# Nanobody design against a Chloroflexota translation initiation factor

Target, a translation initiation factor from Chloroflexota: MPLPAPANPPSNGSGASVRVQRERKGRRGKTVSVITGVPGPEARRQDLLKQLKQKLGTGGALEGDNIVIQGDHRDRAVDLLNQMGYRAKAAGG

Starting nanobody, numbered sequentially: QVQLQESGGGLVQPGGSLRLSCAASGRTISSDNVSWFRQAPGKEREFVAVASPNPANSFYADSVQGRFTVSRDDAKNTVYLQMNSLKPEDTAVYYCAIFIKGPSSDGVRYWGQGTQVTVSS

Co-folded model of the target and the binder:
């Protein structure tokens, strides 16, 4: 007997959109990629940070509720987040 | 419009193996990432693995790393999830999904219907 089609996307939280943007101002002229809107507890963001650092081959840290990745990885981070089931979009320029 | 159909689920004893298939129609998926997810009763659906067209870019959730592997057969337009050393906590409905990026950085995720995997002594 076939199962009905899934009613919901994968849940990593309450359906909030994750945004990734480039940032240089206040970063001593270096570009970082800032990920905002990751739902759930800090432990989830810490695990996601670890995975992103590994896949992107770069450093990063949590800054408040945000994940900050060294370098210009906006578009690649959006791709990775969507592959993992988040609803992620590029933000800014 | 892509359609995805999982197969290969079943009942298996702990320590056993299963291979799931995700067959696609309506789109050639040889250049697409195909993700596997699972949902256990009472839990949120969770990420399991990504089968990338480039095997070096495939990756896994920590809970399945070393036990599950993905592979592709592009001639059959199909992706596989090989599940070894199965544990009761792997019991779930398994779904494949493909994220198709749209022209404005938005995209659409297409889901299969799911296949039940039960690991039980």
């Amino acid at each position: 007997m076939p199962l009905p089609a899934p009613a919901n996307p994968p849940s990593n939280g309450s359906g909030a959109s994750v945004r990734v943007q480039r940032e240089r101002k206040g970063r001593r002229g270096k570009t970082v990629s800032v990920i905002t809107g990751v739902p759930g507890p800090e432990a989830r963001r810490q695990d996601l940070l670890k995975q992103l650092k590994q896949k992107l081959g770069t450093g990063g840290a949590l800054e408040g509720d945000n994940i900050v990745i060294q370098g210009d990885h906006r578009d690649r981070a959006v791709d990775l987040l969507n592959q993992m089931g988040y609803r992620a979009k590029a933000a800014g320029g | 419009q892509v359609q995805l159909q999982e197969s290969g689920g079943g009942l298996v004893q702990p320590g056993g193996s299963l291979r799931l298939s995700c067959a696609a129609s309506g789109r050639t998926i040889s250049s697409d990432n195909v993700s596997w997810f699972r949902q256990a009763p009472g839990k949120e659906r969770e990420f399991v693995a990504v089968a990338s067209p480039n095997p070096a870019n495939s990756f896994y959730a920590d809970s399945v790393q070393g036990r599950f592997t993905v592979s592709r057969d592009d001639a059959k337009n199909t992706v596989y999830l090989q599940m070894n050393s199965l544990k009761p906590e792997d019991t779930a409905v398994y779904y494949c999904a493909i994220f198709i990026k749209g022209p404005s950085s938005d995209g659409v995720r297409y889901w299969g219907q799911g296949t039940q995997v039960t690991v039980s002594s």

All structures and effects described here come from computation, not from experiment.

## Step 1: F to G at position 99

Here's what this CDR3 change does to the binder: it sharply lowers predicted affinity. F99 rests against the target's helical residue N82, and with glycine no reliable complex emerges. The ring probably provides packing that a bare backbone cannot replace.

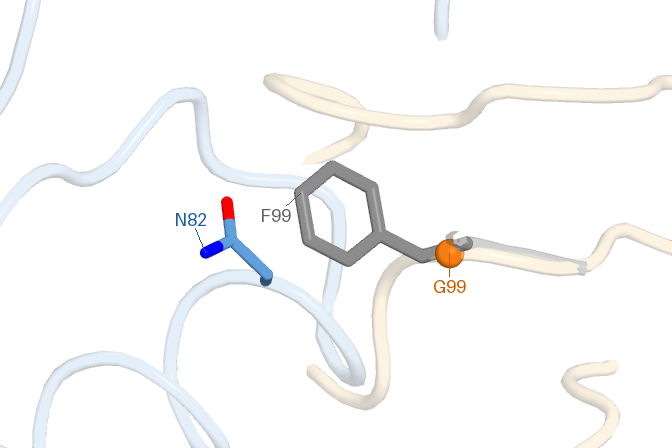
F to G at position 99, overlaid on the earlier pose beside target N82, with the old side chain gray, the new orange and the target blue. Each close-up shows one of several predicted models, with close polar atoms joined by dashes; the description keeps to bonds found in a majority of the models.

## Step 2: S to R at position 105, R to H at position 109

Per the model, these CDR3 changes probably enhance recognition of the target, and they become the working design. S105 only grazes target A90, whereas R105 packs against it and hydrogen-bonds to the backbones of A90 and G92, despite the target's positive R74 nearby. H109 keeps the arginine's bond to the target's N82 backbone and its packing on G85, adds packing on N82, and loses a bond to Y86. The pose also shifts, so I can't apportion the credit.

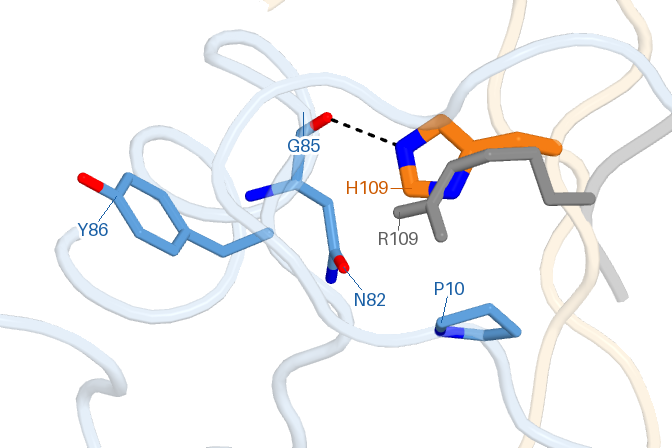
R to H at position 109, with target P10, N82, G85 and Y86.

## Step 3: Y to Q at position 110

Here's my read on this CDR3 change: probably a gain in affinity, so it joins the working design. Neither side chain touches the target consistently, and the contacts leave the gain unexplained.

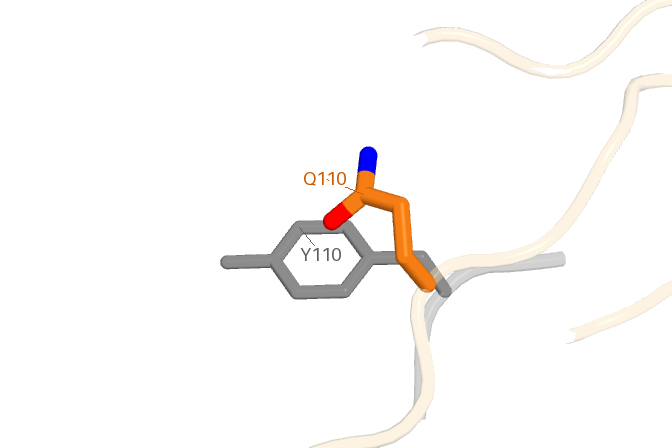
Y to Q at position 110, with no target residue close enough to draw.

## Step 4: F to R at position 99, H to S at position 109

This pair is predicted to render the binder much less potent at binding the target. F99 and H109 both engage target N82, and the variant finds no dependable placement. A flexible cation and a small hydroxyl may be poor substitutes for two rings.

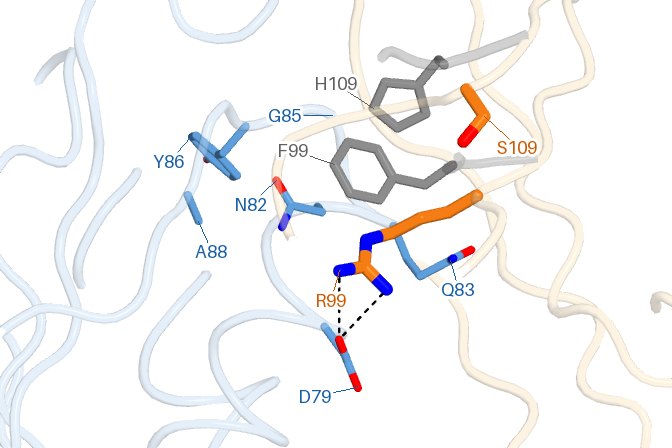
F to R at position 99 and H to S at position 109, around target N82, Q83 and G85.

## Step 5: S to F at position 35, F to M at position 59

Here's what these changes do: they cut predicted affinity severely. In CDR1, S35 hydrogen-bonds to the target's Q83 backbone, which a phenyl ring cannot do. In CDR2, F59 lies against the target's helical residues K55, L80 and M84. The variant has no convincing pose, and either change could be responsible.

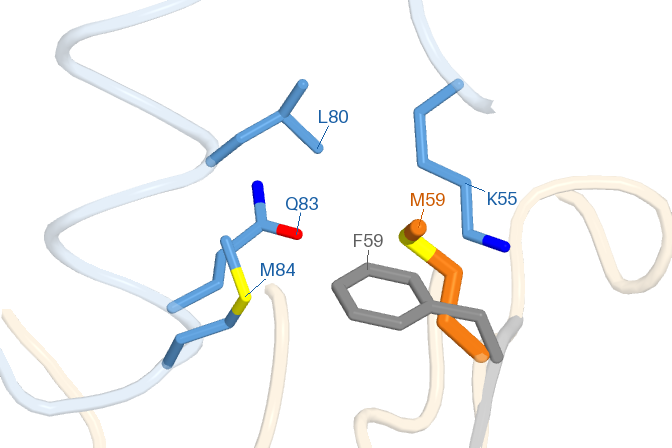
F to M at position 59, overlaid on the earlier pose with target K55, L80 and M84.

## Step 6: D to Y at position 106, H to Y at position 109

Per the model, these CDR3 tyrosines probably impair recognition badly. D106 only brushes target K89 at this stage, while H109 bonds to the N82 backbone and sits against G85. The added bulk may not fit, but without a trustworthy pose that remains a guess.

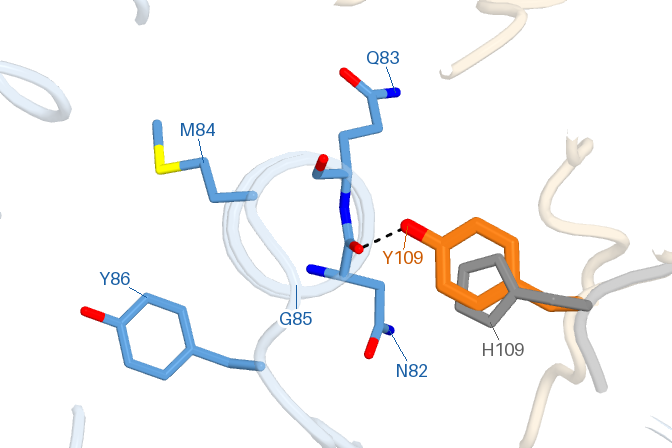
H to Y at position 109, with target N82, G85 and Y86.

## Step 7: F to E at position 59, F to H at position 99

Here's my read on this pair: probably a large loss in affinity, with no credible binding arrangement. F59 covers target K55, L80 and M84, and F99 meets N82. Glutamate might complement the lysine but suits the two hydrophobic residues poorly, while histidine offers a smaller, more polar ring.

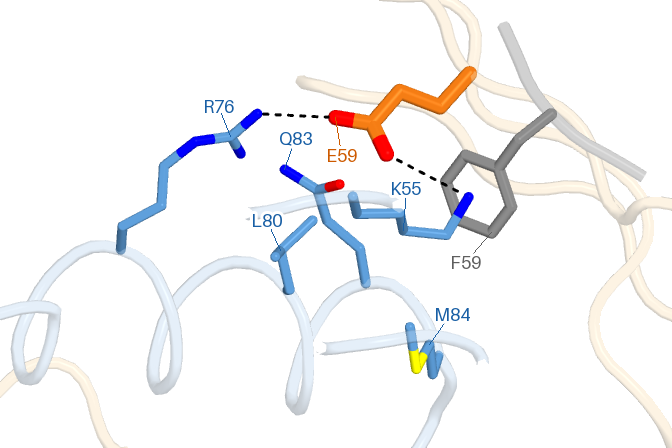
F to E at position 59, with target K55, L80 and M84.

## Step 8: S to D at position 104, V to Q at position 108

These CDR3 changes render the binder more potent in the prediction, and both enter the working design. D104 skims target K89 just as serine does, Q108 gains a faint contact with target R87, and the binder's K101 loses its salt bridge to target D79. A more acidic, polar loop may suit this basic strand, though the contacts hardly account for the gain.

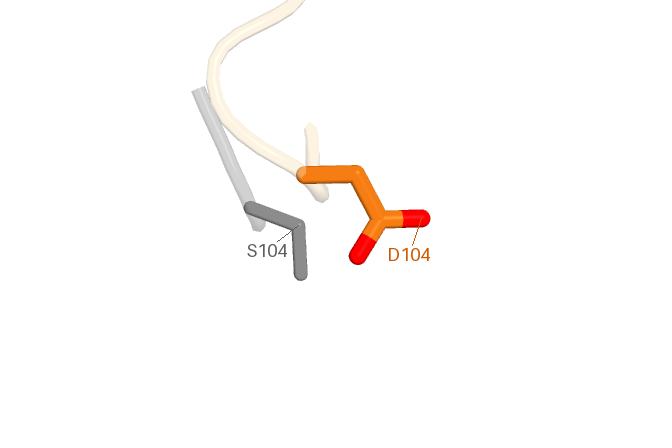
S to D at position 104, with no target residue within drawing range.

## Step 9: R to Q at position 105, D to S at position 106

Here's what removing these two charges does: it lowers predicted affinity. R105's backbone bonds to target A90 and G92 disappear, as does the salt bridge D106 now makes with R87. The pose moves, leaving Q105 grazing K89 and A90, and S106 grazing K89. Those lost bonds apparently outweigh any relief from repulsion by target R74.

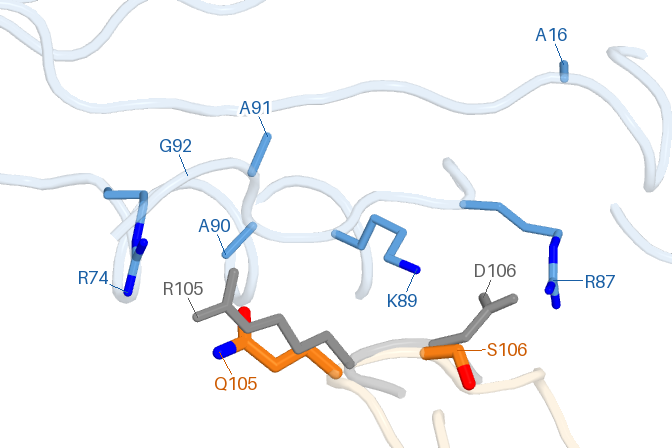
R to Q at position 105 and D to S at position 106, with target R74, R87, K89, A90 and G92.

## Step 10: S to D at position 35, F to N at position 99

Per the model, this pair probably damages recognition severely, and no reliable pose remains. Unlike serine, aspartate normally cannot donate a hydrogen bond to the target's Q83 backbone, and asparagine offers N82 less packing surface than F99. Either could matter.

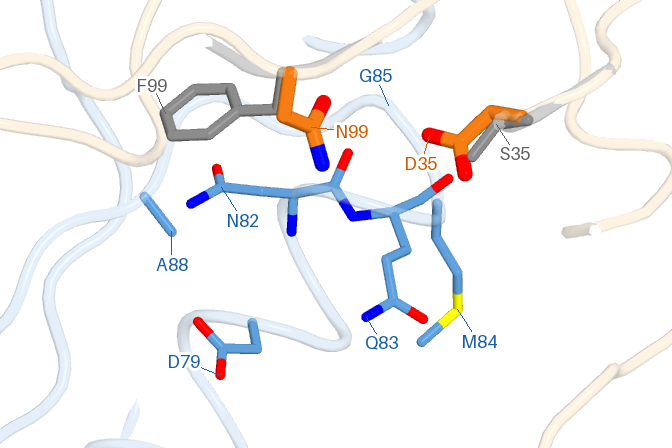
S to D at position 35 and F to N at position 99, overlaid on the earlier pose near target N82 and Q83.

## Step 11: V to T at position 50, N to D at position 57

Here's my read on these CDR2 changes: probably no real difference in affinity, so the working design stands. Threonine is shaped like valine and packs against target Q83 just as well. Position 57, previously unengaged, gains a backbone hydrogen bond with target K55, and the binder's F59 picks up Q83. The extra contacts bring no evident net benefit.

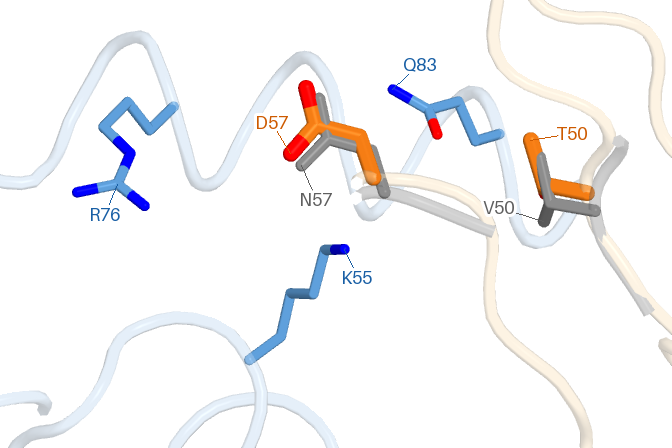
V to T at position 50 and N to D at position 57, with target K55, R76 and Q83.

## Step 12: F to Y at position 99, H to L at position 109

This pair renders the modelled binder far less potent. Y99 keeps the packing on target N82, adds a hydrogen bond to it and reaches D79. Elsewhere, the binder's K101 and R105 form salt bridges with D79, and N57 gains a backbone bond with target K55. However, L109 loses the N82 backbone bond and scarcely meets G85, while R105 leaves R74 and gives up its bonds to A90 and G92. I suspect those backbone anchors are worth more than the new contacts.

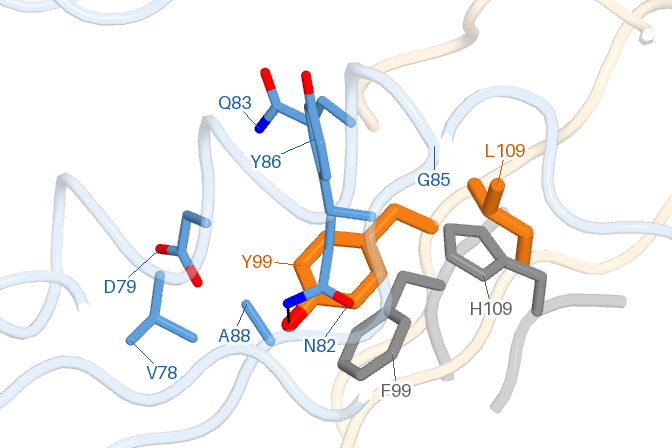
F to Y at position 99 and H to L at position 109, with target D79, N82 and G85.

## Step 13: S to T at position 35, H to R at position 109

Here's what these changes do: they greatly reduce predicted affinity, leaving the placement uncertain. S35 and H109 bond to the target backbone at Q83 and N82. Arginine makes the latter bond in the starting design, so threonine's extra methyl may crowd the site, although arginine could also suit the altered CDR3 less well.

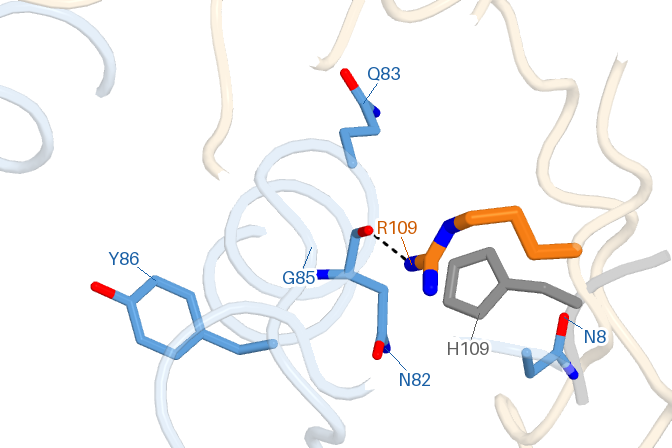
H to R at position 109, with target N82, G85 and Y86.

## Step 14: F to D at position 99, G to F at position 107

Per the model, these CDR3 changes probably impair recognition drastically, with no dependable complex. Aspartate removes the ring that meets target N82. G107 makes a backbone hydrogen bond with target R87, and a bulky side chain might disturb the loop shape that allows it.

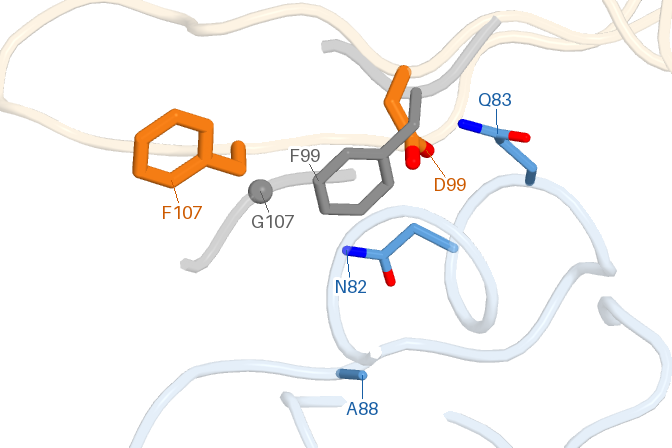
F to D at position 99 and G to F at position 107, overlaid on the earlier pose with target N82, Q83 and A88.

## Step 15: F to L at position 59, D to N at position 106

Here's my read on this pair: probably a loss in affinity. L59 still meets target K55 but no longer L80 or M84. N106 exchanges the R87 salt bridge for a hydrogen bond to target K89. Both the smaller footprint and the missing charge could contribute.

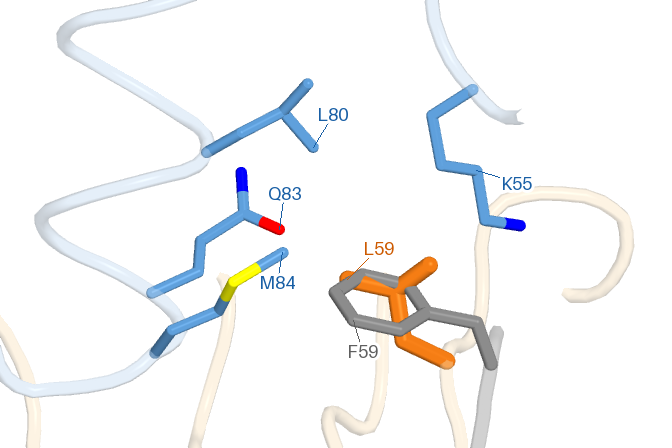
F to L at position 59, with target K55, L80 and M84.

## Step 16: F to N at position 59

This change is expected to render the binder less potent. N59 packs against target K55 and hydrogen-bonds to it, but abandons L80 and M84. With the position isolated, I infer that the new bond cannot repay the lost hydrophobic contact.

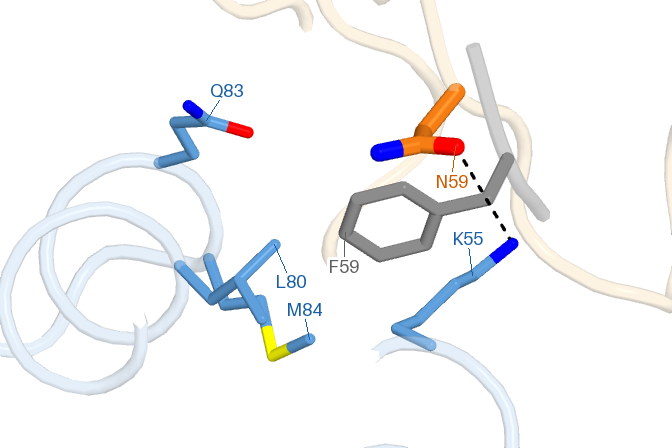
F to N at position 59, with target K55, L80 and M84.

## Step 17: F to I at position 59, D to E at position 104

Here's what this pair does: it lowers predicted affinity. E104, like aspartate, only brushes target K89. I59 retains K55 but loses L80 and M84, as leucine does, suggesting that hydrophobicity is insufficient without the ring's reach.

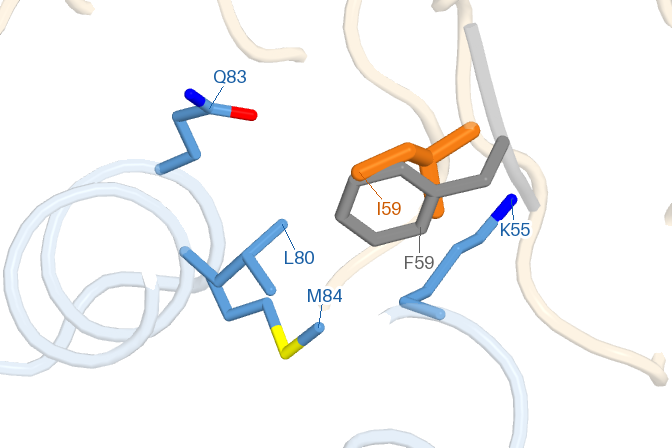
F to I at position 59, with target K55, L80 and M84.

## Step 18: R to P at position 105

Per the model, this change probably weakens recognition greatly. Proline only grazes target K89, giving up arginine's packing on A90 and bonds to A90 and G92. The binder's G107 also loses its backbone bond with target R87, so the rigid ring may be distorting the loop.

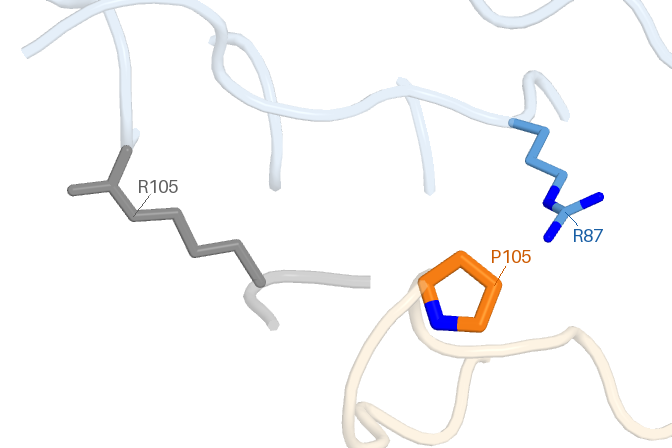
R to P at position 105, with the old binder overlaid on the new pose near target R87.

## What this target wants

The best design is the working design from step 8. It carries D104, R105, Q108, H109 and Q110, has a confidently modelled interface, and is predicted to bind far better than the start.

Final sequence: QVQLQESGGGLVQPGGSLRLSCAASGRTISSDNVSWFRQAPGKEREFVAVASPNPANSFYADSVQGRFTVSRDDAKNTVYLQMNSLKPEDTAVYYCAIFIKGPDRDGQHQWGQGTQVTVSS

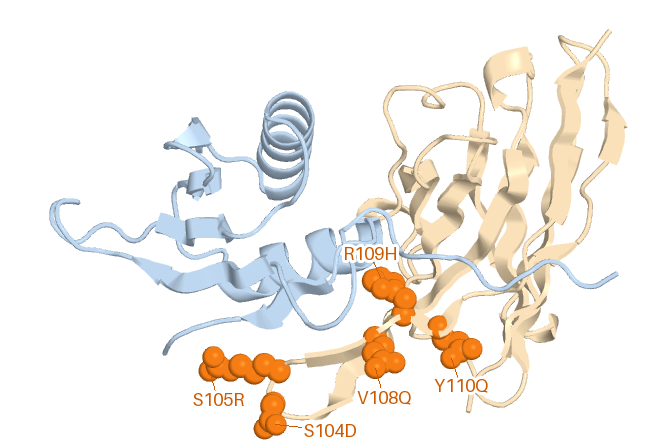
The final complex, with the target pale blue, the binder pale orange and changed side chains as orange spheres.

The predictions favor a close fit around the target's N82 to G85: phenylalanine at binder position 99, a small hydrogen-bond donor at 35, and histidine at 109, though the last two are never varied alone. At 59 they favor an aromatic ring spanning target K55, L80 and M84. The framework, untested here, completes the surface: F37 and F47 lie on the target's Q83 to G85, R45, Y95 and W111 meet P6, and E44 pairs with target R44.

Along the target's R87 to G92, the predictions favor arginine at binder position 105 for its backbone bonds, an acid at 106 facing R87, and glycine at 107. Polar residues at 104, 108 and 110 accompany gains for less clear reasons. They argue against replacing either F59 or F99, putting proline at 105, or trading backbone hydrogen bonds for extra contacts elsewhere.